# A minibinder against a CbrC family protein

The target is a CbrC family protein from Actinomycetes, possibly a single domain of it. Its site is a long loop and the flanking helices, where nonpolar side chains mix with charged ones.

Target sequence: MTQPRFRYHPDPVATGSAVPTVEACVLCGVARGWRYAGPIYGRQADVLCLYCIASGEAARALTGAVDFPCMFTDATNVPPGVPFAVVEEVTQRTPGFASWQQPSWLYHCGDGAAFLGPAGYEELRAHPDALEMMRDDLHQLGWPADQVGAMLRRMDAAGEPTAYLFRCLHCDVHLASWDAG

Starting binder, 93 residues: MLEDVIENVEKVIKKVKKYIKKGEPKEVHYVAIEQAFLLKPMAEKMDPDSEEAKITRDHIEKLIDLIENPNEEAPEKILKLQKKFKKKLKKLQ

A model of the two together, with the target as the first chain:
């Protein structure tokens, strides 16, 4: 119950990025009841609480050598015009999520979008804007028009391929990315 | 500390040159973000009145400006900024 608030990841328990634990956080020494279950791009930690992510202590403590900082999602696709402070919060103070490939956070309206979780076709079809974004992405990747619909219907929140659903915090459009192993 | 910062900037210059040659400006942008994440906590640990701290903070400010305002020239500007940063740091050795 006692979880920090994350602007860009409102419910990490529901998304599967936080899972129950009885163990103490290796950084703060407190047993919080939940540990981060997503990737760490940096030094590894077996039990990491969400409070250490939210405070920035985790990113600071898990930064490795002189050429790789700790991040919980990567920053390779940040669009122009996003303030650096937003990139810092998204990558260093927000829980990431598990994916088949290296995950990319989605941005909209000059800000990070809020991550809503892995999604399959049933979740996507409730959001026509996100579904259309994915259809366009598949077309641009060269998928034949007659195969795009079948590919979208195979999206599985708990399987492969997986979509990742986001919502813009300013205009409420839904966005999605997807991957496969 | 100064040796660590010099090592970092030398590695950054090498990566940026490679990505410019390959025509990969998104990778240059990412390398700049990574450097800002590394250098900010390092600068906070320096004596704030030292020349190293002043040079490093100035570099970080200019780097963040290029990160936030990218254009077609930003990769070359990032490379030039790195070379100026390295030169200033080496004068302190």

Every verdict on binding here is a prediction from a computed structure, and nothing is measured. Each mutant is made from, and compared with, the incumbent, meaning the best design so far. Residues belong to the binder unless marked as the target's.

## Helix 2 and the scaffold around it

Problem: Do Phe37Tyr and Leu38Arg undermine what the starting design does well?

Solution: Yes, severely, the prediction says. On helix 2, Phe37 nestles among target residues including Pro69, Met71, Phe84 and Val87, while Leu38 rests against target Val66, Asp67 and Pro69. The mutant cannot be placed reliably. A hydroxyl and a charge may suit this greasy surface poorly, but their effects cannot be separated.

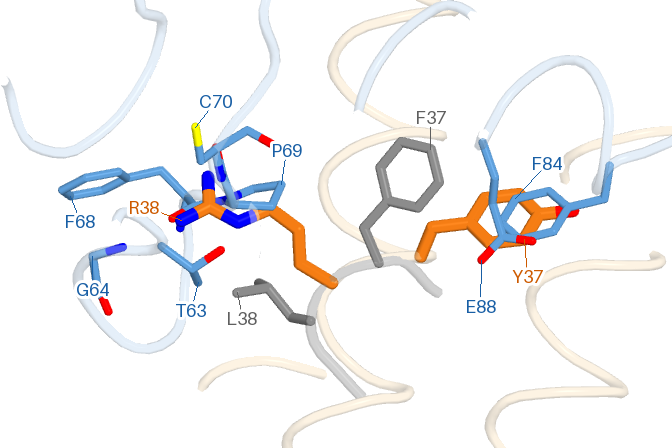
Phe37Tyr and Leu38Arg laid onto the earlier pose near target Pro69 and Phe84, with old side chains gray, new ones orange and target residues blue. Here and below, any dashes link polar atoms that lie close in one sampled model; the text goes by what most predictions agree on, which may be fewer bonds.

Problem: Is the Gln82Lys mutant predicted to bind more strongly?

Solution: No, it appears to bind more weakly. Neither side chain at this helix 4 position keeps in touch with the target. Elsewhere Glu7 loses target Val66, but the contacts offer no clear explanation.

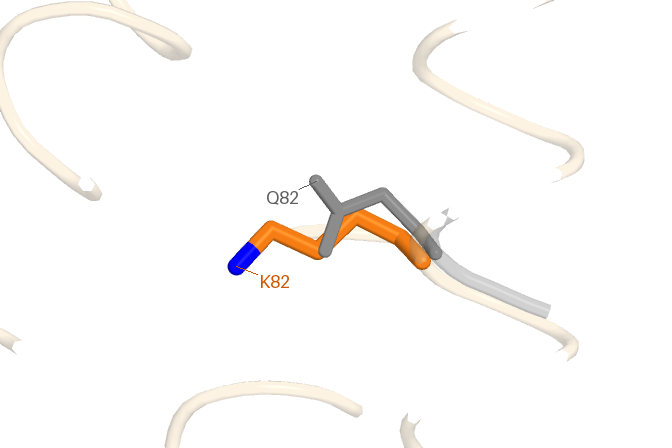
Gln82Lys, with no target residue near enough to draw.

Problem: Is pairing Leu38Arg with Lys40Trp harmful or helpful?

Solution: Very harmful, by prediction. The pair removes both the nonpolar leucine and the lysine that forms a salt bridge with target Glu88, and no trustworthy bound arrangement emerges. Either substitution could be responsible.

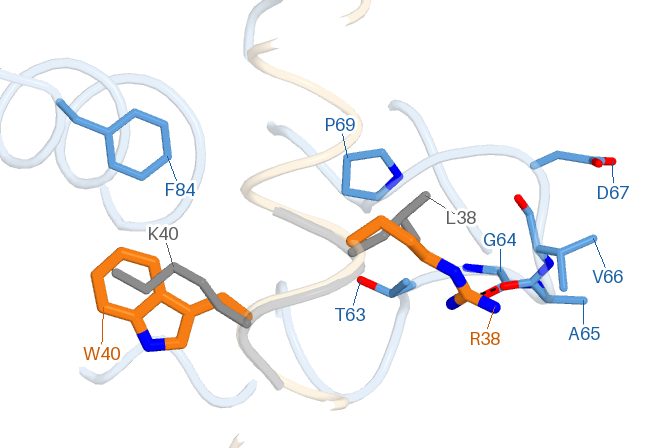
Leu38Arg and Lys40Trp near target Val66, Asp67, Pro69 and Phe84.

Problem: Is complex formation favored or disfavored by Asp4Ile with Phe37Thr?

Solution: Neither; it is computed to be about the same. Position 4 touches target Val66 either way. Thr37 keeps target Pro69, Met71 and Gln92 but gives up the ring's other partners, while Ile33 gains target Val78, perhaps in compensation. The starting design remains the incumbent.

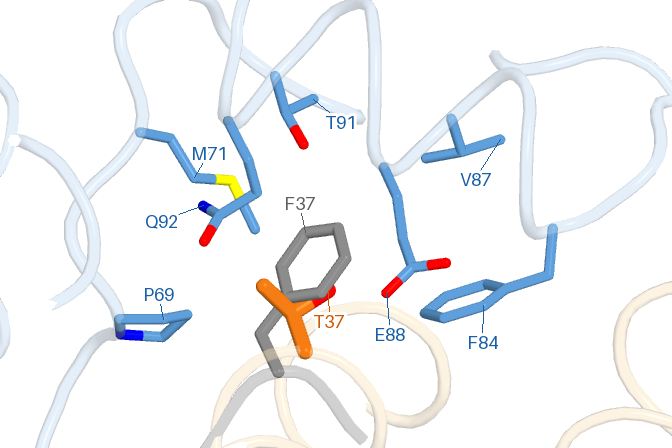
Phe37Thr among target Pro69, Met71, Phe84 and Gln92.

## The flanking helices

Problem: Do Glu7Gln and Glu68Gln improve affinity?

Solution: No, predicted affinity drops. Gln7 still meets target Val66. On helix 3, Gln68 still lies against target Pro83 and Phe84 and hydrogen-bonds to the latter's backbone. Losing negative charge might matter, but the contacts do not explain the drop.

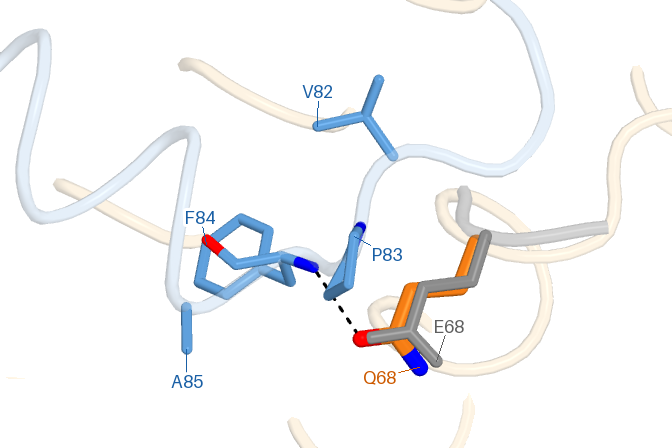
Glu68Gln beside target Pro83 and Phe84.

Problem: Should we worry about Asn8Asp with Lys11Asn?

Solution: Yes, binding is predicted to worsen. On helix 1, Asn8 hydrogen-bonds to the backbone of target Val66, and Lys11 forms a salt bridge with target Asp67. Asp8 only grazes that valine and Asn11 has no lasting partner, so either lost interaction could account for the decline.

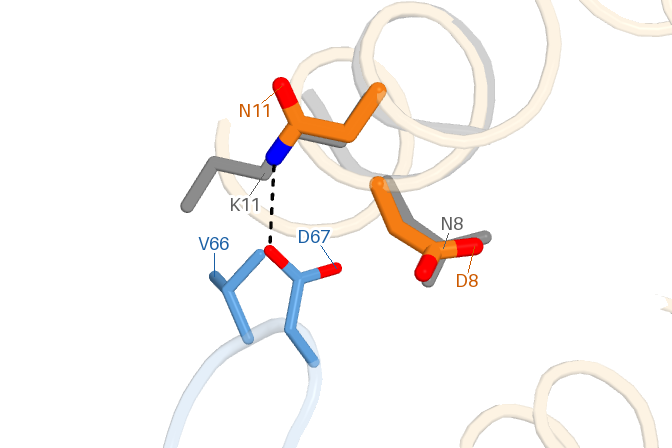
Asn8Asp and Lys11Asn opposite target Val66 and Asp67.

Problem: Does Ile67His undermine the incumbent?

Solution: Yes, modeled binding weakens. Ile67 leans on target Phe84, whereas His67 meets target Pro80 and forms hydrogen bonds with the target backbone at Gly81 and Val82. Other packing appears, but Glu68 stops packing against target Phe84 and Lys40 loses its salt bridge. The new bonds apparently do not repay those losses.

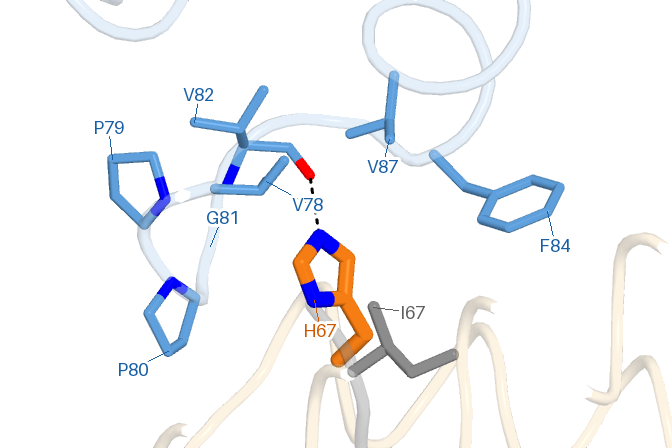
Ile67His beside target Pro80, Gly81, Val82 and Phe84.

## The middle of helix 2

Problem: Is the Leu38Asn mutant expected to bind more strongly?

Solution: No, it is expected to bind far more weakly. Of leucine's partners, asparagine keeps only target Asp67, and Glu7, Glu34 and Phe37 also lose contacts. This lone substitution suggests that nonpolar packing at position 38 steadies the wider interface.

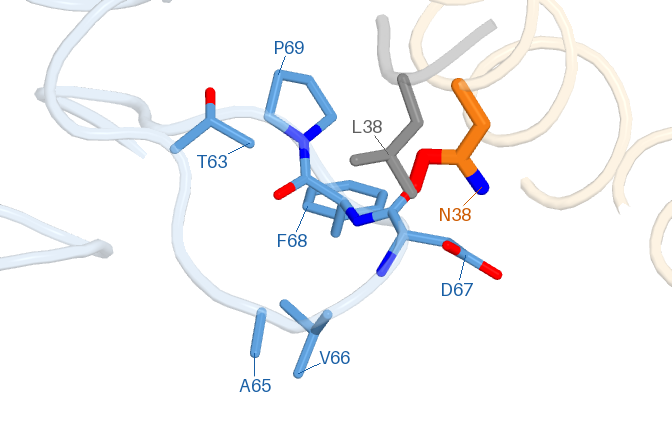
Leu38Asn against target Val66, Asp67 and Pro69.

Problem: Is Glu34Met harmful or helpful?

Solution: Helpful, the prediction suggests. Glutamate touches target Pro69, and methionine reaches target Met71 as well, although Leu38 slips off that proline. A flexible, uncharged chain probably suits these nonpolar neighbors better than a carboxylate does. Met34 joins the incumbent.

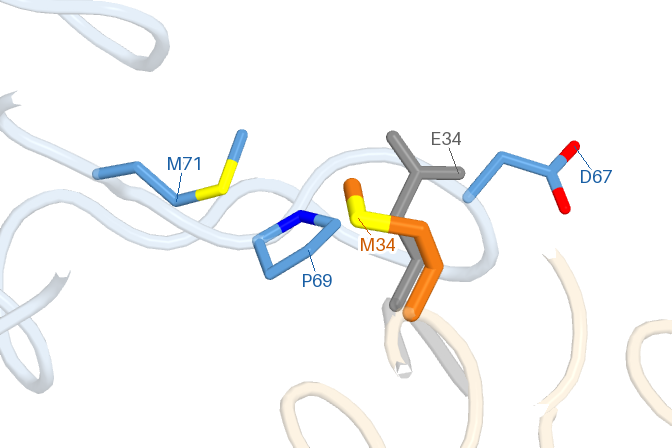
Glu34Met beside target Asp67, Pro69 and Met71.

Problem: Does Leu38Gly favor or disfavor complex formation?

Solution: It is predicted to disfavor it strongly. The incumbent's Leu38 sits against target Val66, and with glycine there is no dependable model of the complex. Glycine offers no side chain for packing and may also loosen the helix.

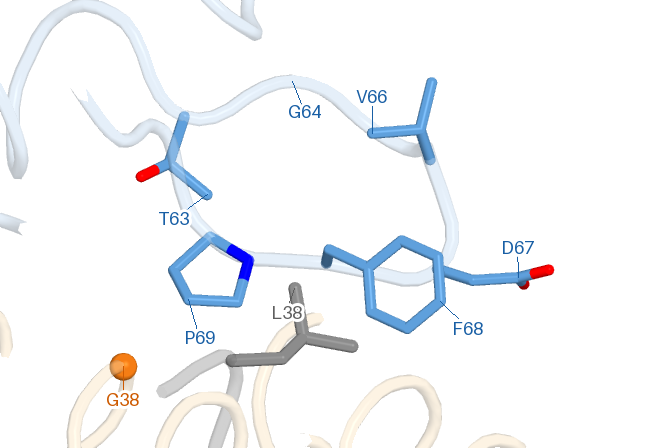
Leu38Gly near target Val66, Asp67 and Pro69.

Problem: Does affinity improve with Ala36Trp?

Solution: No, computed affinity falls sharply. Alanine fits against target Phe84. Tryptophan keeps that contact and adds target Glu88, while Ile33 gains target Phe84 and Phe37 loses target Val87. The large ring plausibly crowds a spot sized for a methyl group.

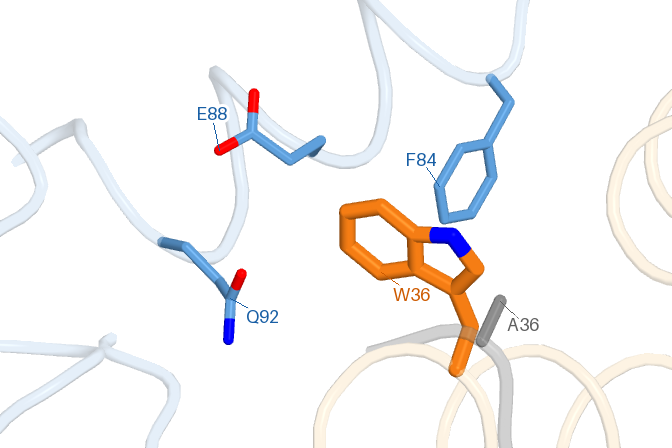
Ala36Trp next to target Phe84, Glu88 and Gln92.

## Acidic residues on helices 1 and 3

Problem: Is there reason to fear that Glu7Ile spoils binding?

Solution: No, predicted binding is about the same. Glu7 rests on target Val66, which isoleucine only brushes, and Lys11 loses its packing against target Asp67. These contacts seem to matter little. The incumbent keeps Glu7.

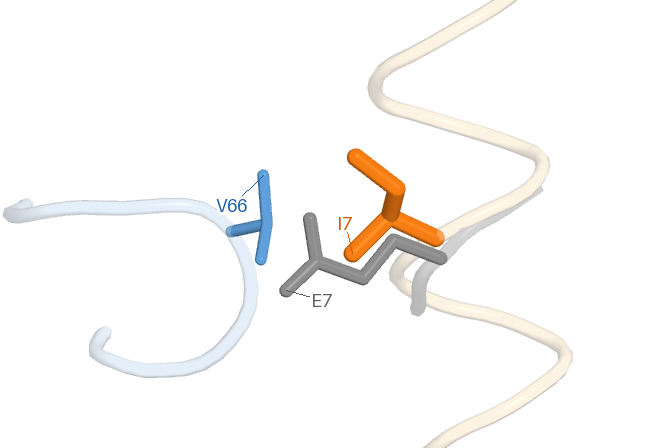
Glu7Ile near target Val66.

Problem: Does Glu68Leu undercut what the incumbent does well?

Solution: Yes, by a wide predicted margin. Leucine still lies against target Pro83 and Phe84 but cannot make the hydrogen bond to the latter's backbone. That bond probably matters, though the earlier Gln68 double mutant keeps it and still falls behind.

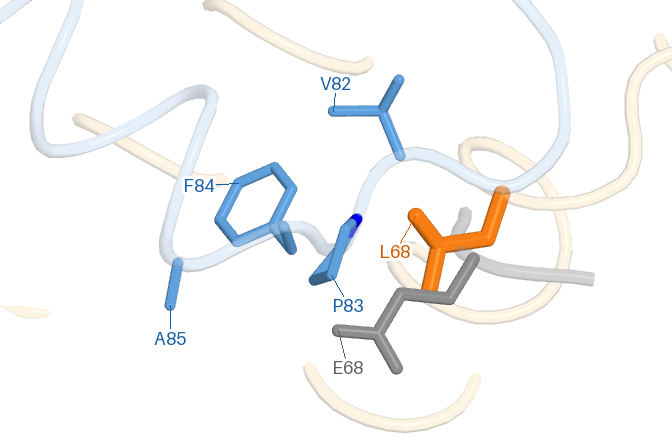
Glu68Leu alongside target Pro83 and Phe84.

Problem: Is the Asp4Val mutant predicted to bind more tightly?

Solution: No, it appears comparable, and Asp4 stays. Aspartate and valine both touch target Val66, as isoleucine does earlier, suggesting a tolerant position.

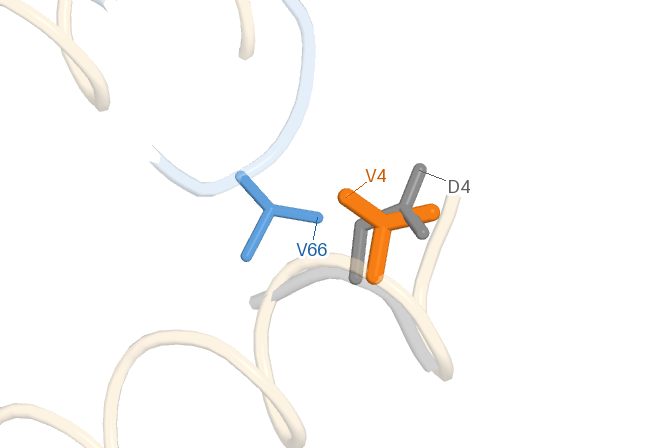
Asp4Val beside target Val66.

## Toward the ends of helix 2, with helix 1 alongside

Problem: Does Tyr30Thr hurt or help?

Solution: It helps, in the model. Tyrosine hydrogen-bonds to target Asp74 and also lies on target Ala75 and Thr76, while threonine merely skims the last two. Elsewhere, Lys15 gains a salt bridge with target Asp67, Ile33 meets target Val78, and Leu38 regains target Pro69. A smaller side chain may let the binder settle better. Thr30 is carried forward with Met34.

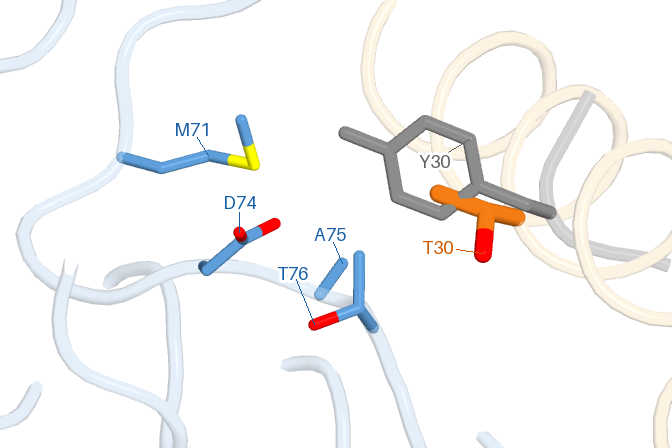
Tyr30Thr near target Asp74, Ala75 and Thr76.

Problem: Is the complex favored or disfavored by Ile33Arg?

Solution: Disfavored, according to the prediction. Arginine keeps isoleucine's partners, target Val78 and Val87, and adds target Phe84. Some contacts appear elsewhere, but the Lys15 salt bridge goes, Phe37 leaves target Thr91, and Pro70 leaves target Pro80. A charge among nonpolar side chains is a likely cost.

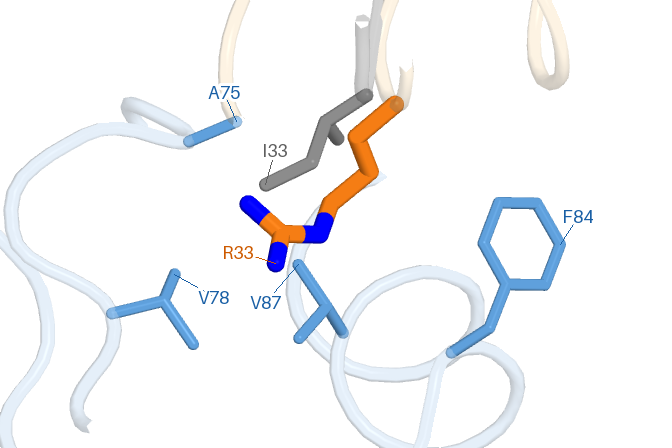
Ile33Arg among target Val78, Phe84 and Val87.

Problem: Do Lys11Ile and Pro41Ile raise affinity?

Solution: Yes, predicted affinity improves. Lys11 touches target Val66 and Asp67, and Ile11 keeps only the latter. Pro41 has no consistent partner, whereas Ile41 reaches target Arg60 and Thr63. Replacing proline may also steady helix 2, but neither substitution is tested alone. Both are kept.

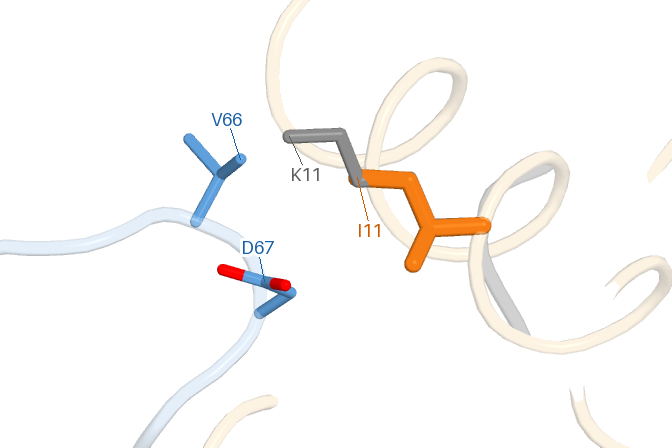
Lys11Ile beside target Val66 and Asp67.

## The whole interface

The best design carries Lys11Ile, Tyr30Thr, Glu34Met and Pro41Ile. Its interface is modeled with confidence, and it is predicted to bind far better than the start.

Final sequence: MLEDVIENVEIVIKKVKKYIKKGEPKEVHTVAIMQAFLLKIMAEKMDPDSEEAKITRDHIEKLIDLIENPNEEAPEKILKLQKKFKKKLKKLQ

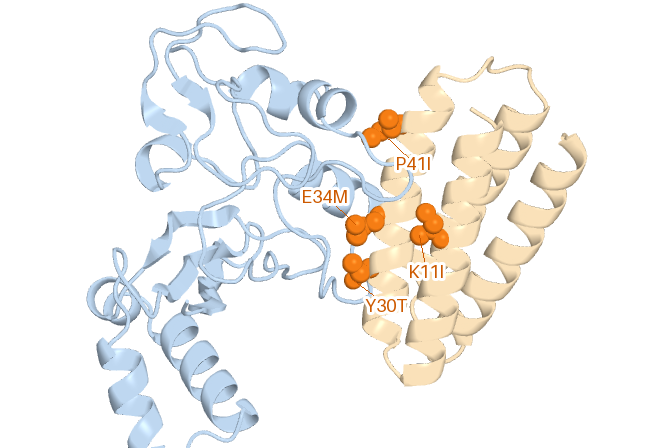
The final complex, with the target pale blue, the binder pale orange and side chains that differ from the start as orange spheres.

The predictions favor a largely nonpolar face on helix 2: leucine at 38 against target Val66 and Pro69, methionine at 34 against target Pro69 and Met71, and isoleucine at 33 against target Val78 and Val87. They prefer small side chains to large rings at 36 and 30, namely alanine and threonine. Phe37 makes broad contact, yet threonine there is tolerated alongside Asp4Ile.

Around that face, they favor nonpolar Ile67 on target Phe84, Glu68 hydrogen-bonding to the same residue's backbone, and Ile11 with Ile41 as a pair. The best design also has Asn8's hydrogen bond and salt bridges from Lys15, Lys40 and Glu44 to target Asp67, Glu88 and Arg60 respectively, though none is tested alone. Positions 4 and 7 look forgiving.

The choices to avoid, on these predictions, are a polar residue or glycine at 38, tryptophan's bulk at 36, positive charge at 33, histidine at 67, lysine at 82, and a side chain at 68 that cannot hydrogen-bond.